Mutating a minibinder against a DUF2147 domain-containing protein

The target was a DUF2147 domain-containing protein from Gilvibacter.

Target sequence: MKRRSLLFTVLFLLTHVVLTAQNSGKGPDAVLGRYWTPTKNAKIEIYKEGAKYYGKTVWTERSGVDTLNPDPKKRNQSLLGLVFLTDFTYDDGKYVDGQIYDPQNGNIYSCKMWLEPDGDLKARGYIGISLFGRTEVFEKIEE

Starting binder sequence: MIKELLKEFRDVAKAFNGDPEPPEEAFEILKEIAKIFGEEEGEELYNKMIKILNEGPYEGLTIDDAVKKLEKLIEEYQ

The predicted pose of the binder on its target:
């Protein structure tokens, strides 16, 4: 079903949600859809723009703004709608060369993502080589 | 000694705290290990060590597991 909470933002987004709701199959677009954050205090949506994949916050338990953003002009922007996963390219079963932004510390990390067989999304944010990083699990939301 | 260098590497890797700068000391240690084997074999070894460290976490390897793999790899060059 379409999300009614998106009416205030754009009718355009409703059409994208419908088109991206199906994805338990194979191939690069299997990642599209919605996931719980690791702490379950927000939901994210993975979407495609051109040949690249992105992730944005689509629901948050508490309202908030991006106060630690390194760009002072962005510090009053809402965490709801924040695009924090950027520029991922699909390569050999993984989503590579992307970045993850963490609003809790204002840092940007190199990131690689992949799907588990159960549909959950793992994302490893790292600095330099992936050994210097942490893997987070975004639980798939079946809709 | 290689074992002492690998122990130092493990300690630096475990001390990583999410700093946006990579720990240069860890890479210097890997280069010191590689230098033991000369220019051509050392370069090959270094690249293989970096590959293990980049790929291992996605296969579920801990830092300790990765260090064990580095040790076995280095033994192939000794």
């Amino acid at each position: 079903m379409k999300r009614r909470s998106l009416l205030f933002t754009v009718l355009f987004l409703l059409t994208h949600v419908v088109l991206t709701a199906q994805n338990s199959g194979k191939g690069p677009d299997a990642v599209l859809g919605r996931y719980w954050t690791p702490t379950k205090n927000a939901k994210i949506e993975i979407y495609k723009e051109g040949a690249k994949y992105y992730g944005k916050t689509v629901w948050t338990e508490r309202s908030g703004v991006d106060t630690l953003n390194p760009d002072p002009k962005k510090r009053n922007q809402s965490l709801l709608g924040l695009v924090f996963l950027t520029d991922f390219t699909y390569d050999d079963g993984k989503y590579v060369d992307g970045q993850i932004y963490d609003p809790q510390n204002g840092n940007i990390y190199s990131c690689k993502m992949w799907l588990e067989p159960d549909g959950d999304l793992k994302a490893r944010g790292y600095i330099g080589i992936s050994l210097f990083g942490r893997t987070e699990v975004f639980e798939k939301i079946e809709e | 000694m290689i074992k002492e260098l690998l122990k130092e590497f493990r300690d630096v890797a475990k001390a990583f705290n999410g700093d946006p700068e990579p720990p240069e000391e860890a890479f210097e240690i890997l280069k010191e290990i590689a230098k033991i084997f000369g220019e051509e074999e050392g370069e090959e070894l270094y690249n293989k060590m970096i590959k293990i460290l980049n790929e291992g976490p996605y296969e579920g390897l801990t830092i300790d597991d990765a260090v064990k793999k580095l040790e076995k790899l280095i033994e192939e060059y000794q």

Every structure and every verdict on binding below was predicted by computation, and none was measured.

The first variant of the binder, A13S/D19N, was strongly disfavored by the calculation. In the starting design, A13 in the first helix only grazed target L131 and F132, and D19 in the following loop only grazed target I127. The variant could not be placed reliably on the target. Such marginal contacts do not explain so large an effect, and neither mutation could be blamed alone.

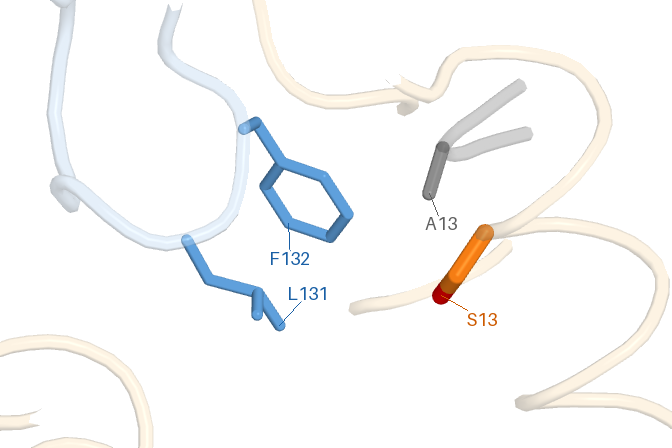
Binder mutation A13S with target L131 and F132, showing the old side chain in gray, the new one in orange and the target residues in blue. Throughout, dashed lines are the polar contacts of just the one model drawn; a bond that most other predictions lack is treated as absent in the text.

P23V, in the binder's second helix, was strongly favored. The proline had rested against target F132, whereas valine reached both I127 and F132. Its branched hydrocarbon side chain probably fitted this nonpolar surface more fully. The surrounding packing shifted too: binder F9 gained target F132 and binder P57 gained target S130, while binder P22, F27 and I63 lost touch with target I127, F132 and L131, respectively. This variant became the working design, the basis for further mutation and comparison.

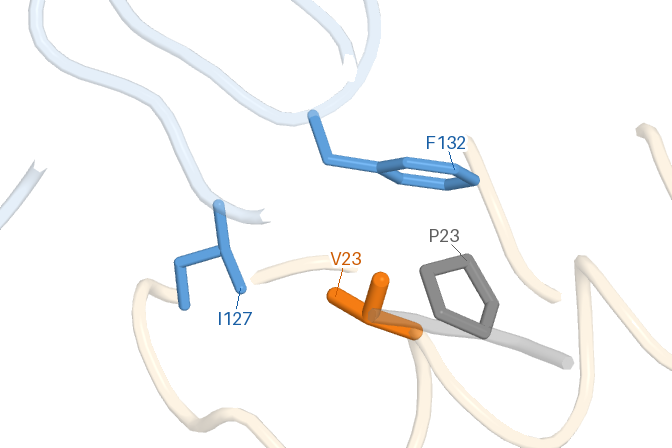
Binder mutation P23V with target I127 and F132.

The calculation strongly disfavored P57A, in the third helix. Proline had lain against target R124, S130 and L131, and alanine retained only R124 and S130. Binder N54 gained a hydrogen bond to target S130, but the main-chain hydrogen bond between binder L53 and target L131 disappeared. The rigid proline ring may have helped hold the nearby backbone in position, and P57 was kept.

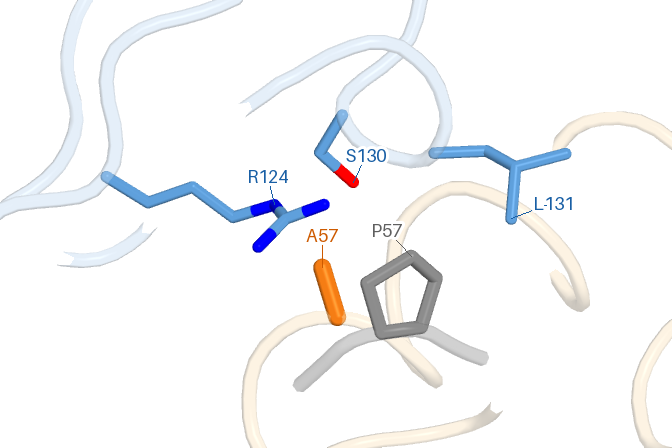
Binder mutation P57A with target R124, S130 and L131.

The double mutation P22V/N54D was favored. Binder position 22 made no lasting contact as either proline or valine. In the third helix, N54 had packed against target I129 and formed hydrogen bonds with target S130. Aspartate, nearly the same shape but negatively charged, preserved these interactions and added a salt bridge to target K112. Nearby, binder I50 gained target I129, binder P57 lost target L131, and binder Y58 exchanged target K112 and R124 for K94. The salt bridge is a plausible source of the gain, although this variant did not separate the mutations. Both joined P23V in the working design.

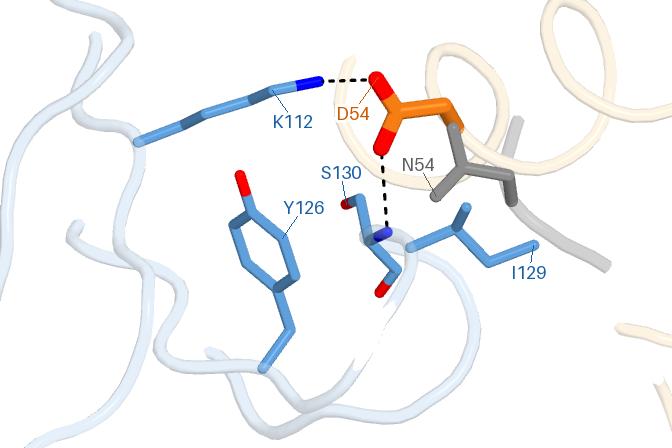
Binder mutation N54D with target K112, Y126, I129 and S130.

Against this new working design, P57R was heavily disfavored. Arginine kept the proline's contacts with target R124 and S130 and even added L131, but it brought a positive charge close to that of R124. Binder Y58 also regained target K112, while binder I50 lost target I129. Charge repulsion, loss of the proline's rigidity or both probably outweighed the added packing.

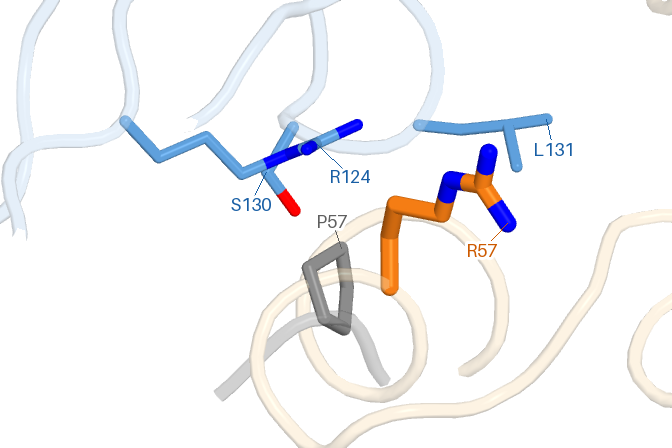
Binder mutation P57R with target R124, S130 and L131.

A26H/L53V was also strongly disfavored by the calculation. Binder A26, in the second helix, had sat against target F132. Binder L53, in the third, had packed against target I129 and L131 while bonding to the L131 backbone. No dependable complex was predicted for the variant. Histidine may have been too bulky for the alanine's place, and valine is shorter than leucine and less suited to a helix, but their effects could not be told apart.

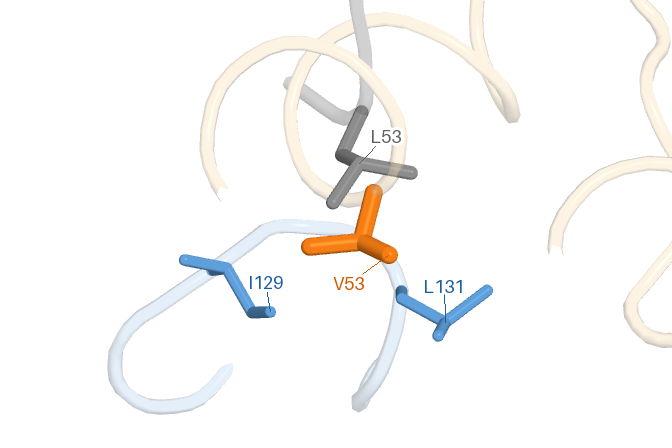
Binder mutation L53V with target I129 and L131.

V23P/D54N, which restored two starting residues, was disfavored by a wide margin. Proline at binder position 23 kept target F132 but lost I127, and asparagine at 54 kept its hydrogen bonds to target S130 but lost the salt bridge to K112. Renewed contacts of binder P57 with target L131 and binder Y58 with target K112 evidently did not compensate. Since the variant still carried V22, that residue alone could not sustain the earlier gains.

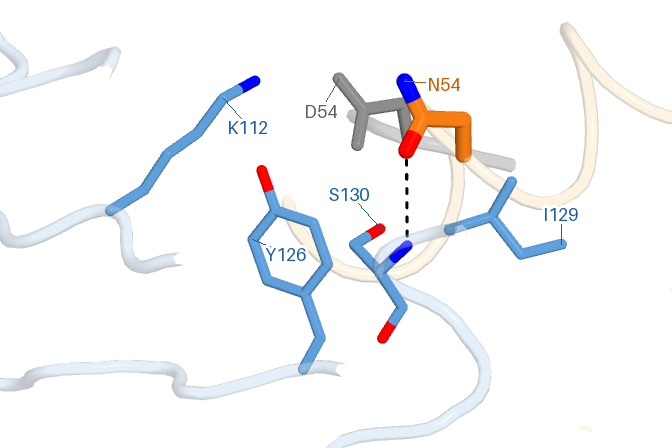
Binder mutation D54N with target K112, Y126, I129 and S130.

The calculation heavily disfavored F27Y/D54Y. Binder F27, in the second helix, had lain over target G128 and I129, and binder D54 had engaged target K112, I129 and S130. The variant had no trustworthy docked arrangement, so its contacts could not be read. A hydroxyl added to the ring at 27 may have been hard to accommodate, or the large, neutral ring at 54 may have disrupted the aspartate's polar interactions.

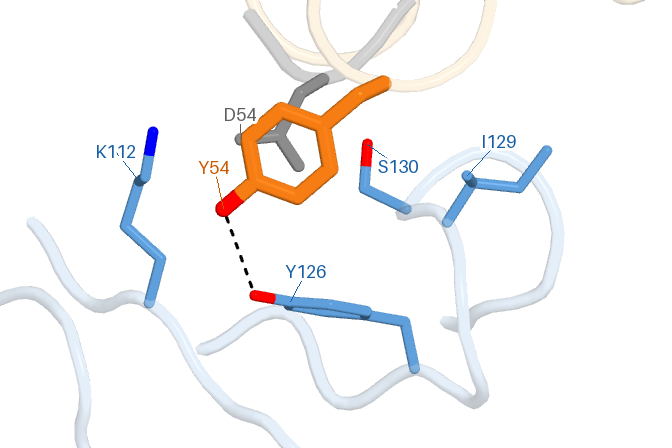
Binder mutation D54Y with target K112, Y126, I129 and S130.

M1E/D54N was disfavored, though less severely. The binder's first residue had no persistent contact with the target before or after. Asparagine at 54 again gave up the salt bridge to target K112, although it made additional hydrogen bonding to S130. Binder Y58 picked up target K112, R124 and a hydrogen bond to S130, and binder I50 lost target I129. The result suggests that neutral hydrogen bonds did not replace the charge pair, though an effect of M1E cannot be excluded.

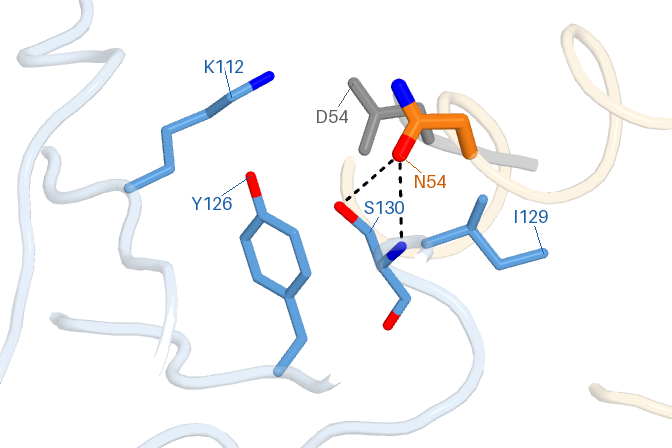
Binder mutation D54N beside target K112, Y126, I129 and S130.

The single mutation L53F proved strongly disfavored. Phenylalanine retained the leucine's packing and main-chain hydrogen bond with target L131, but no longer touched I129. New contacts formed elsewhere, from binder D54 to target S130 and from binder Y58 to target K112 and R124, without rescuing the variant. Both side chains are hydrophobic, so shape was the likely issue: the forked tip of leucine spanned I129 and L131 in a way that the flat ring did not.

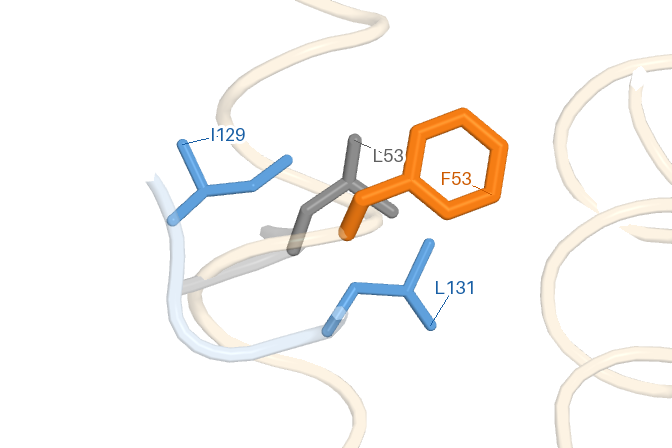
Binder mutation L53F with target I129 and L131.

P57D was strongly disfavored by the calculation. An acid might have been expected to pair with target R124, but no salt bridge formed. The aspartate lost the proline's packing against target R124 and S130 and merely brushed W114. With small, positive and negative replacements all disfavored, the position appeared to depend on the shape and backbone constraint of proline more than on charge.

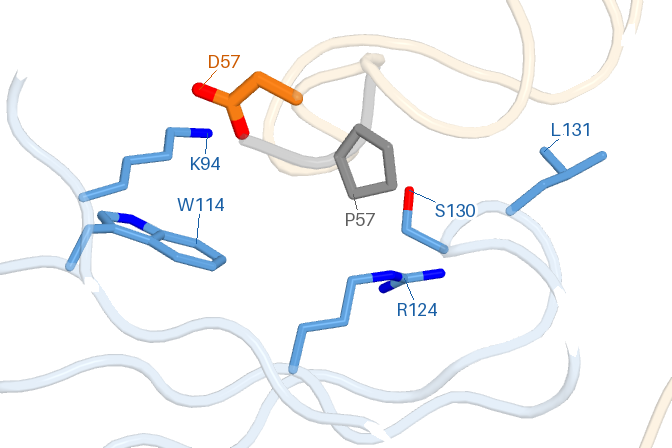
Binder mutation P57D with target K94, W114, R124, S130 and L131.

The pair A13P/Y58W was heavily disfavored. Proline at binder position 13 packed against target F132, which alanine had scarcely reached. Tryptophan at 58, in the third helix, kept target W114 but traded K94 for K112, and the neighboring binder P57 lost target S130. Proline lacks the amide hydrogen needed for helical hydrogen bonding, so it may have strained the first helix despite its new contact. The larger ring at 58 could equally have contributed.

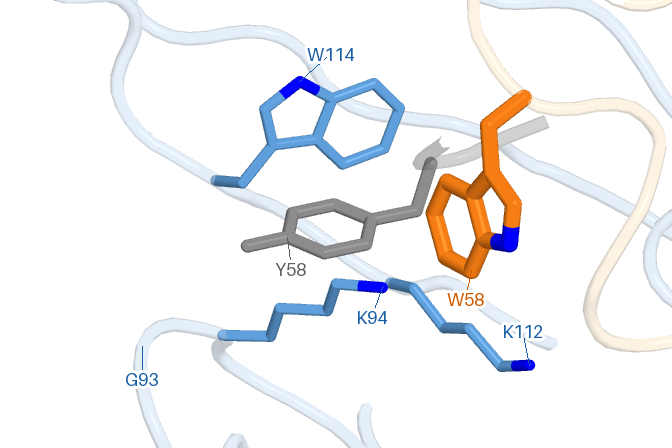
Binder mutation Y58W with target G93, K94, K112 and W114.

The calculation disfavored D54T by a large margin. Of the aspartate's interactions, threonine retained only the hydrogen bond from its own backbone to target S130. The salt bridge to target K112, the packing against I129 and the bond to the S130 backbone all vanished. Binder Y58 also shifted from target K94 to K112 and R124. Threonine is neutral and branches close to the main chain, so it probably lacked both the charge and the geometry that suited this site, whereas asparagine had preserved the geometry.

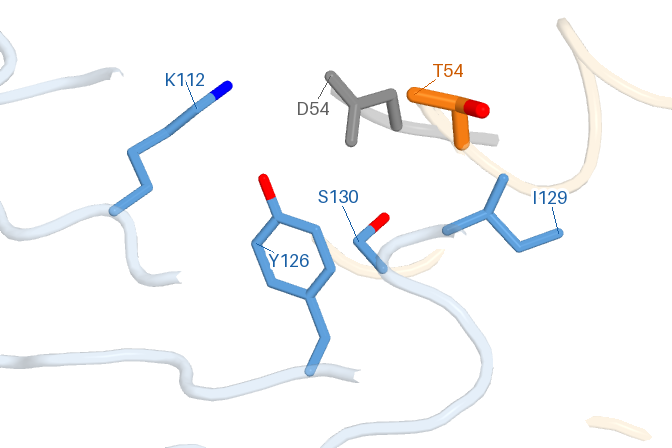
Binder mutation D54T with target K112, Y126, I129 and S130.

F16L, in the loop after the binder's first helix, was disfavored. Phenylalanine had covered target I127 and F132, but leucine reached only F132. Binder P57 and I63 gained contact with target L131 as binder F9 lost it, and binder D54 lost its hydrogen bond to the backbone of target S130. Leucine preserved the nonpolar character of the position but seemed too small to replace the aromatic ring fully.

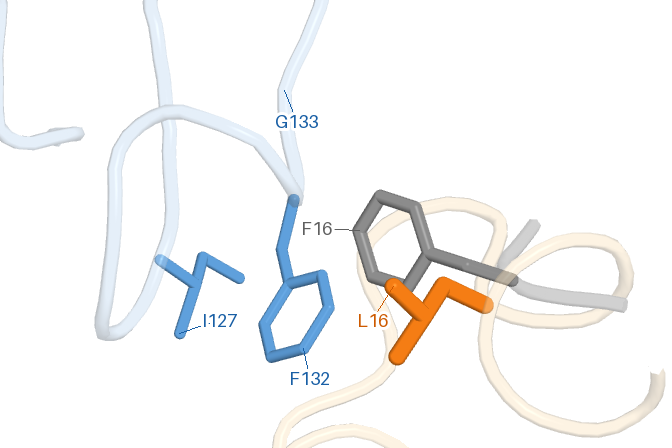
Binder mutation F16L with target I127, F132 and G133.

I50Y/Y58N, with both mutations in the third helix, was strongly disfavored. Tyrosine at binder position 50 packed against target I129, as isoleucine had. Asparagine at 58 kept target W114 and formed a hydrogen bond to S130, but lost K94. The backbone of binder D54 meanwhile stopped bonding to target S130, while binder A13 and P57 gained target F132 and L131, respectively. Either added bulk at 50 or the missing ring at 58 could have been responsible.

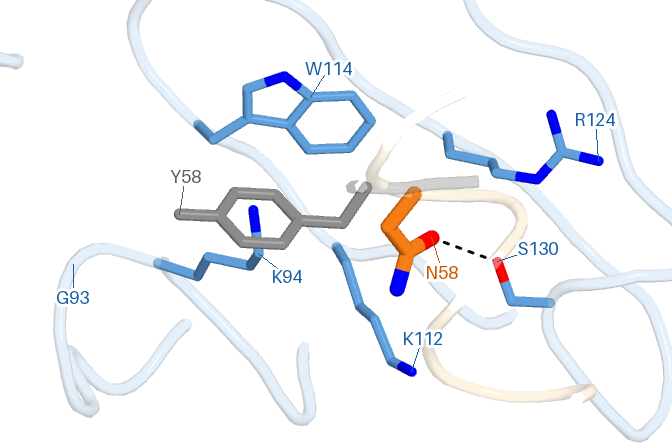
Binder mutation Y58N with target residues including K94, W114 and S130.

Y58N on its own was likewise strongly disfavored by the calculation. Here asparagine made a hydrogen bond to target S130 but lost the tyrosine's packing against both K94 and W114. Binder P57 gained target L131, and binder F9 lost target F132. This mutation was therefore sufficient for a large penalty without I50Y. A tyrosine ring offers a broad face to a tryptophan and to the hydrocarbon stem of a lysine, which a short amide presumably could not match.

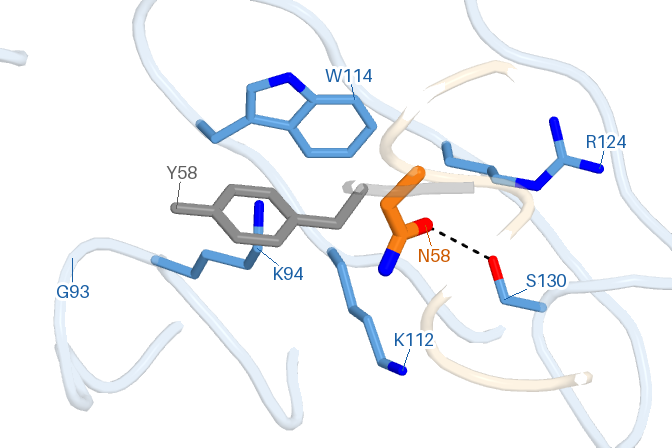
Binder mutation Y58N with target G93, K94, K112, W114, R124 and S130.

The calculation strongly disfavored F16P/D54N. The mutations removed the binder ring that had covered target I127 and F132 together with the charge that had paired with target K112, and no reliable binding arrangement emerged. D54N had carried a smaller penalty when combined with M1E, which cast suspicion on the proline without isolating its effect.

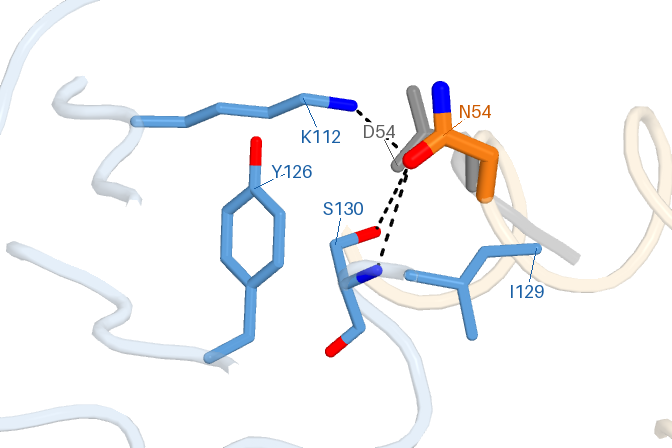
Binder mutation D54N shown with target K112, Y126, I129 and S130.

F16P alone was heavily disfavored as well. Proline made no stable contact with the target, abandoning both I127 and F132, and the main-chain hydrogen bond between binder L53 and target L131 was also lost. From phenylalanine to leucine to proline, the predictions worsened as coverage of this nonpolar patch shrank. Proline may also have reshaped the binder's loop.

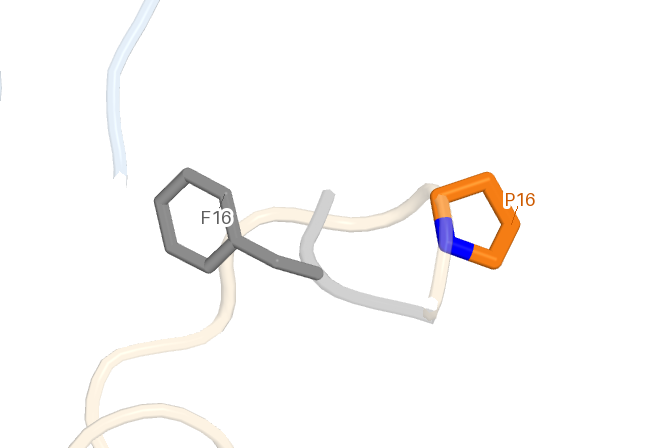
Binder mutation F16P, with the old binder overlaid on the new pose and no target residue near enough to be drawn.

The best design overall was thus the working design carrying P22V/P23V/N54D. The calculation strongly favored it over the starting binder, and its interface was predicted with confidence.

Final binder sequence: MIKELLKEFRDVAKAFNGDPEVVEEAFEILKEIAKIFGEEEGEELYNKMIKILDEGPYEGLTIDDAVKKLEKLIEEYQ

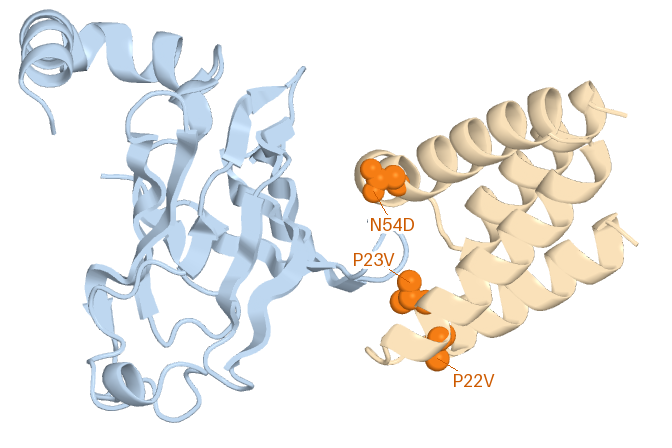
The whole final complex, with the target in pale blue, the binder in pale orange and the side chains that differ from the start as orange spheres.

Against this target, the predictions favored a binder that surrounds the largely nonpolar target loop from I127 to F132 with closely fitted hydrophobic side chains. An aromatic ring at binder position 16 and a valine at 23 each spanned target I127 and F132. A leucine at 53 spanned target I129 and L131 while its backbone bonded to that of L131. Binder F9, A26, F27 and I50 completed this surface, although none was varied alone. At the neighboring target strands, the predictions favored an aspartate at binder position 54 to pair with K112 while bonding to S130 in the loop, a proline at 57 against R124, and a tyrosine at 58 against K94 and W114.

The changes to avoid, by the same predictions, were a smaller side chain at binder position 16, phenylalanine at 53, loss of the acid at 54, replacement of the proline at 57, even by a charge opposite to that of target R124, and a short polar residue at 58. Extra contacts elsewhere did not make up for losing the fit at these positions.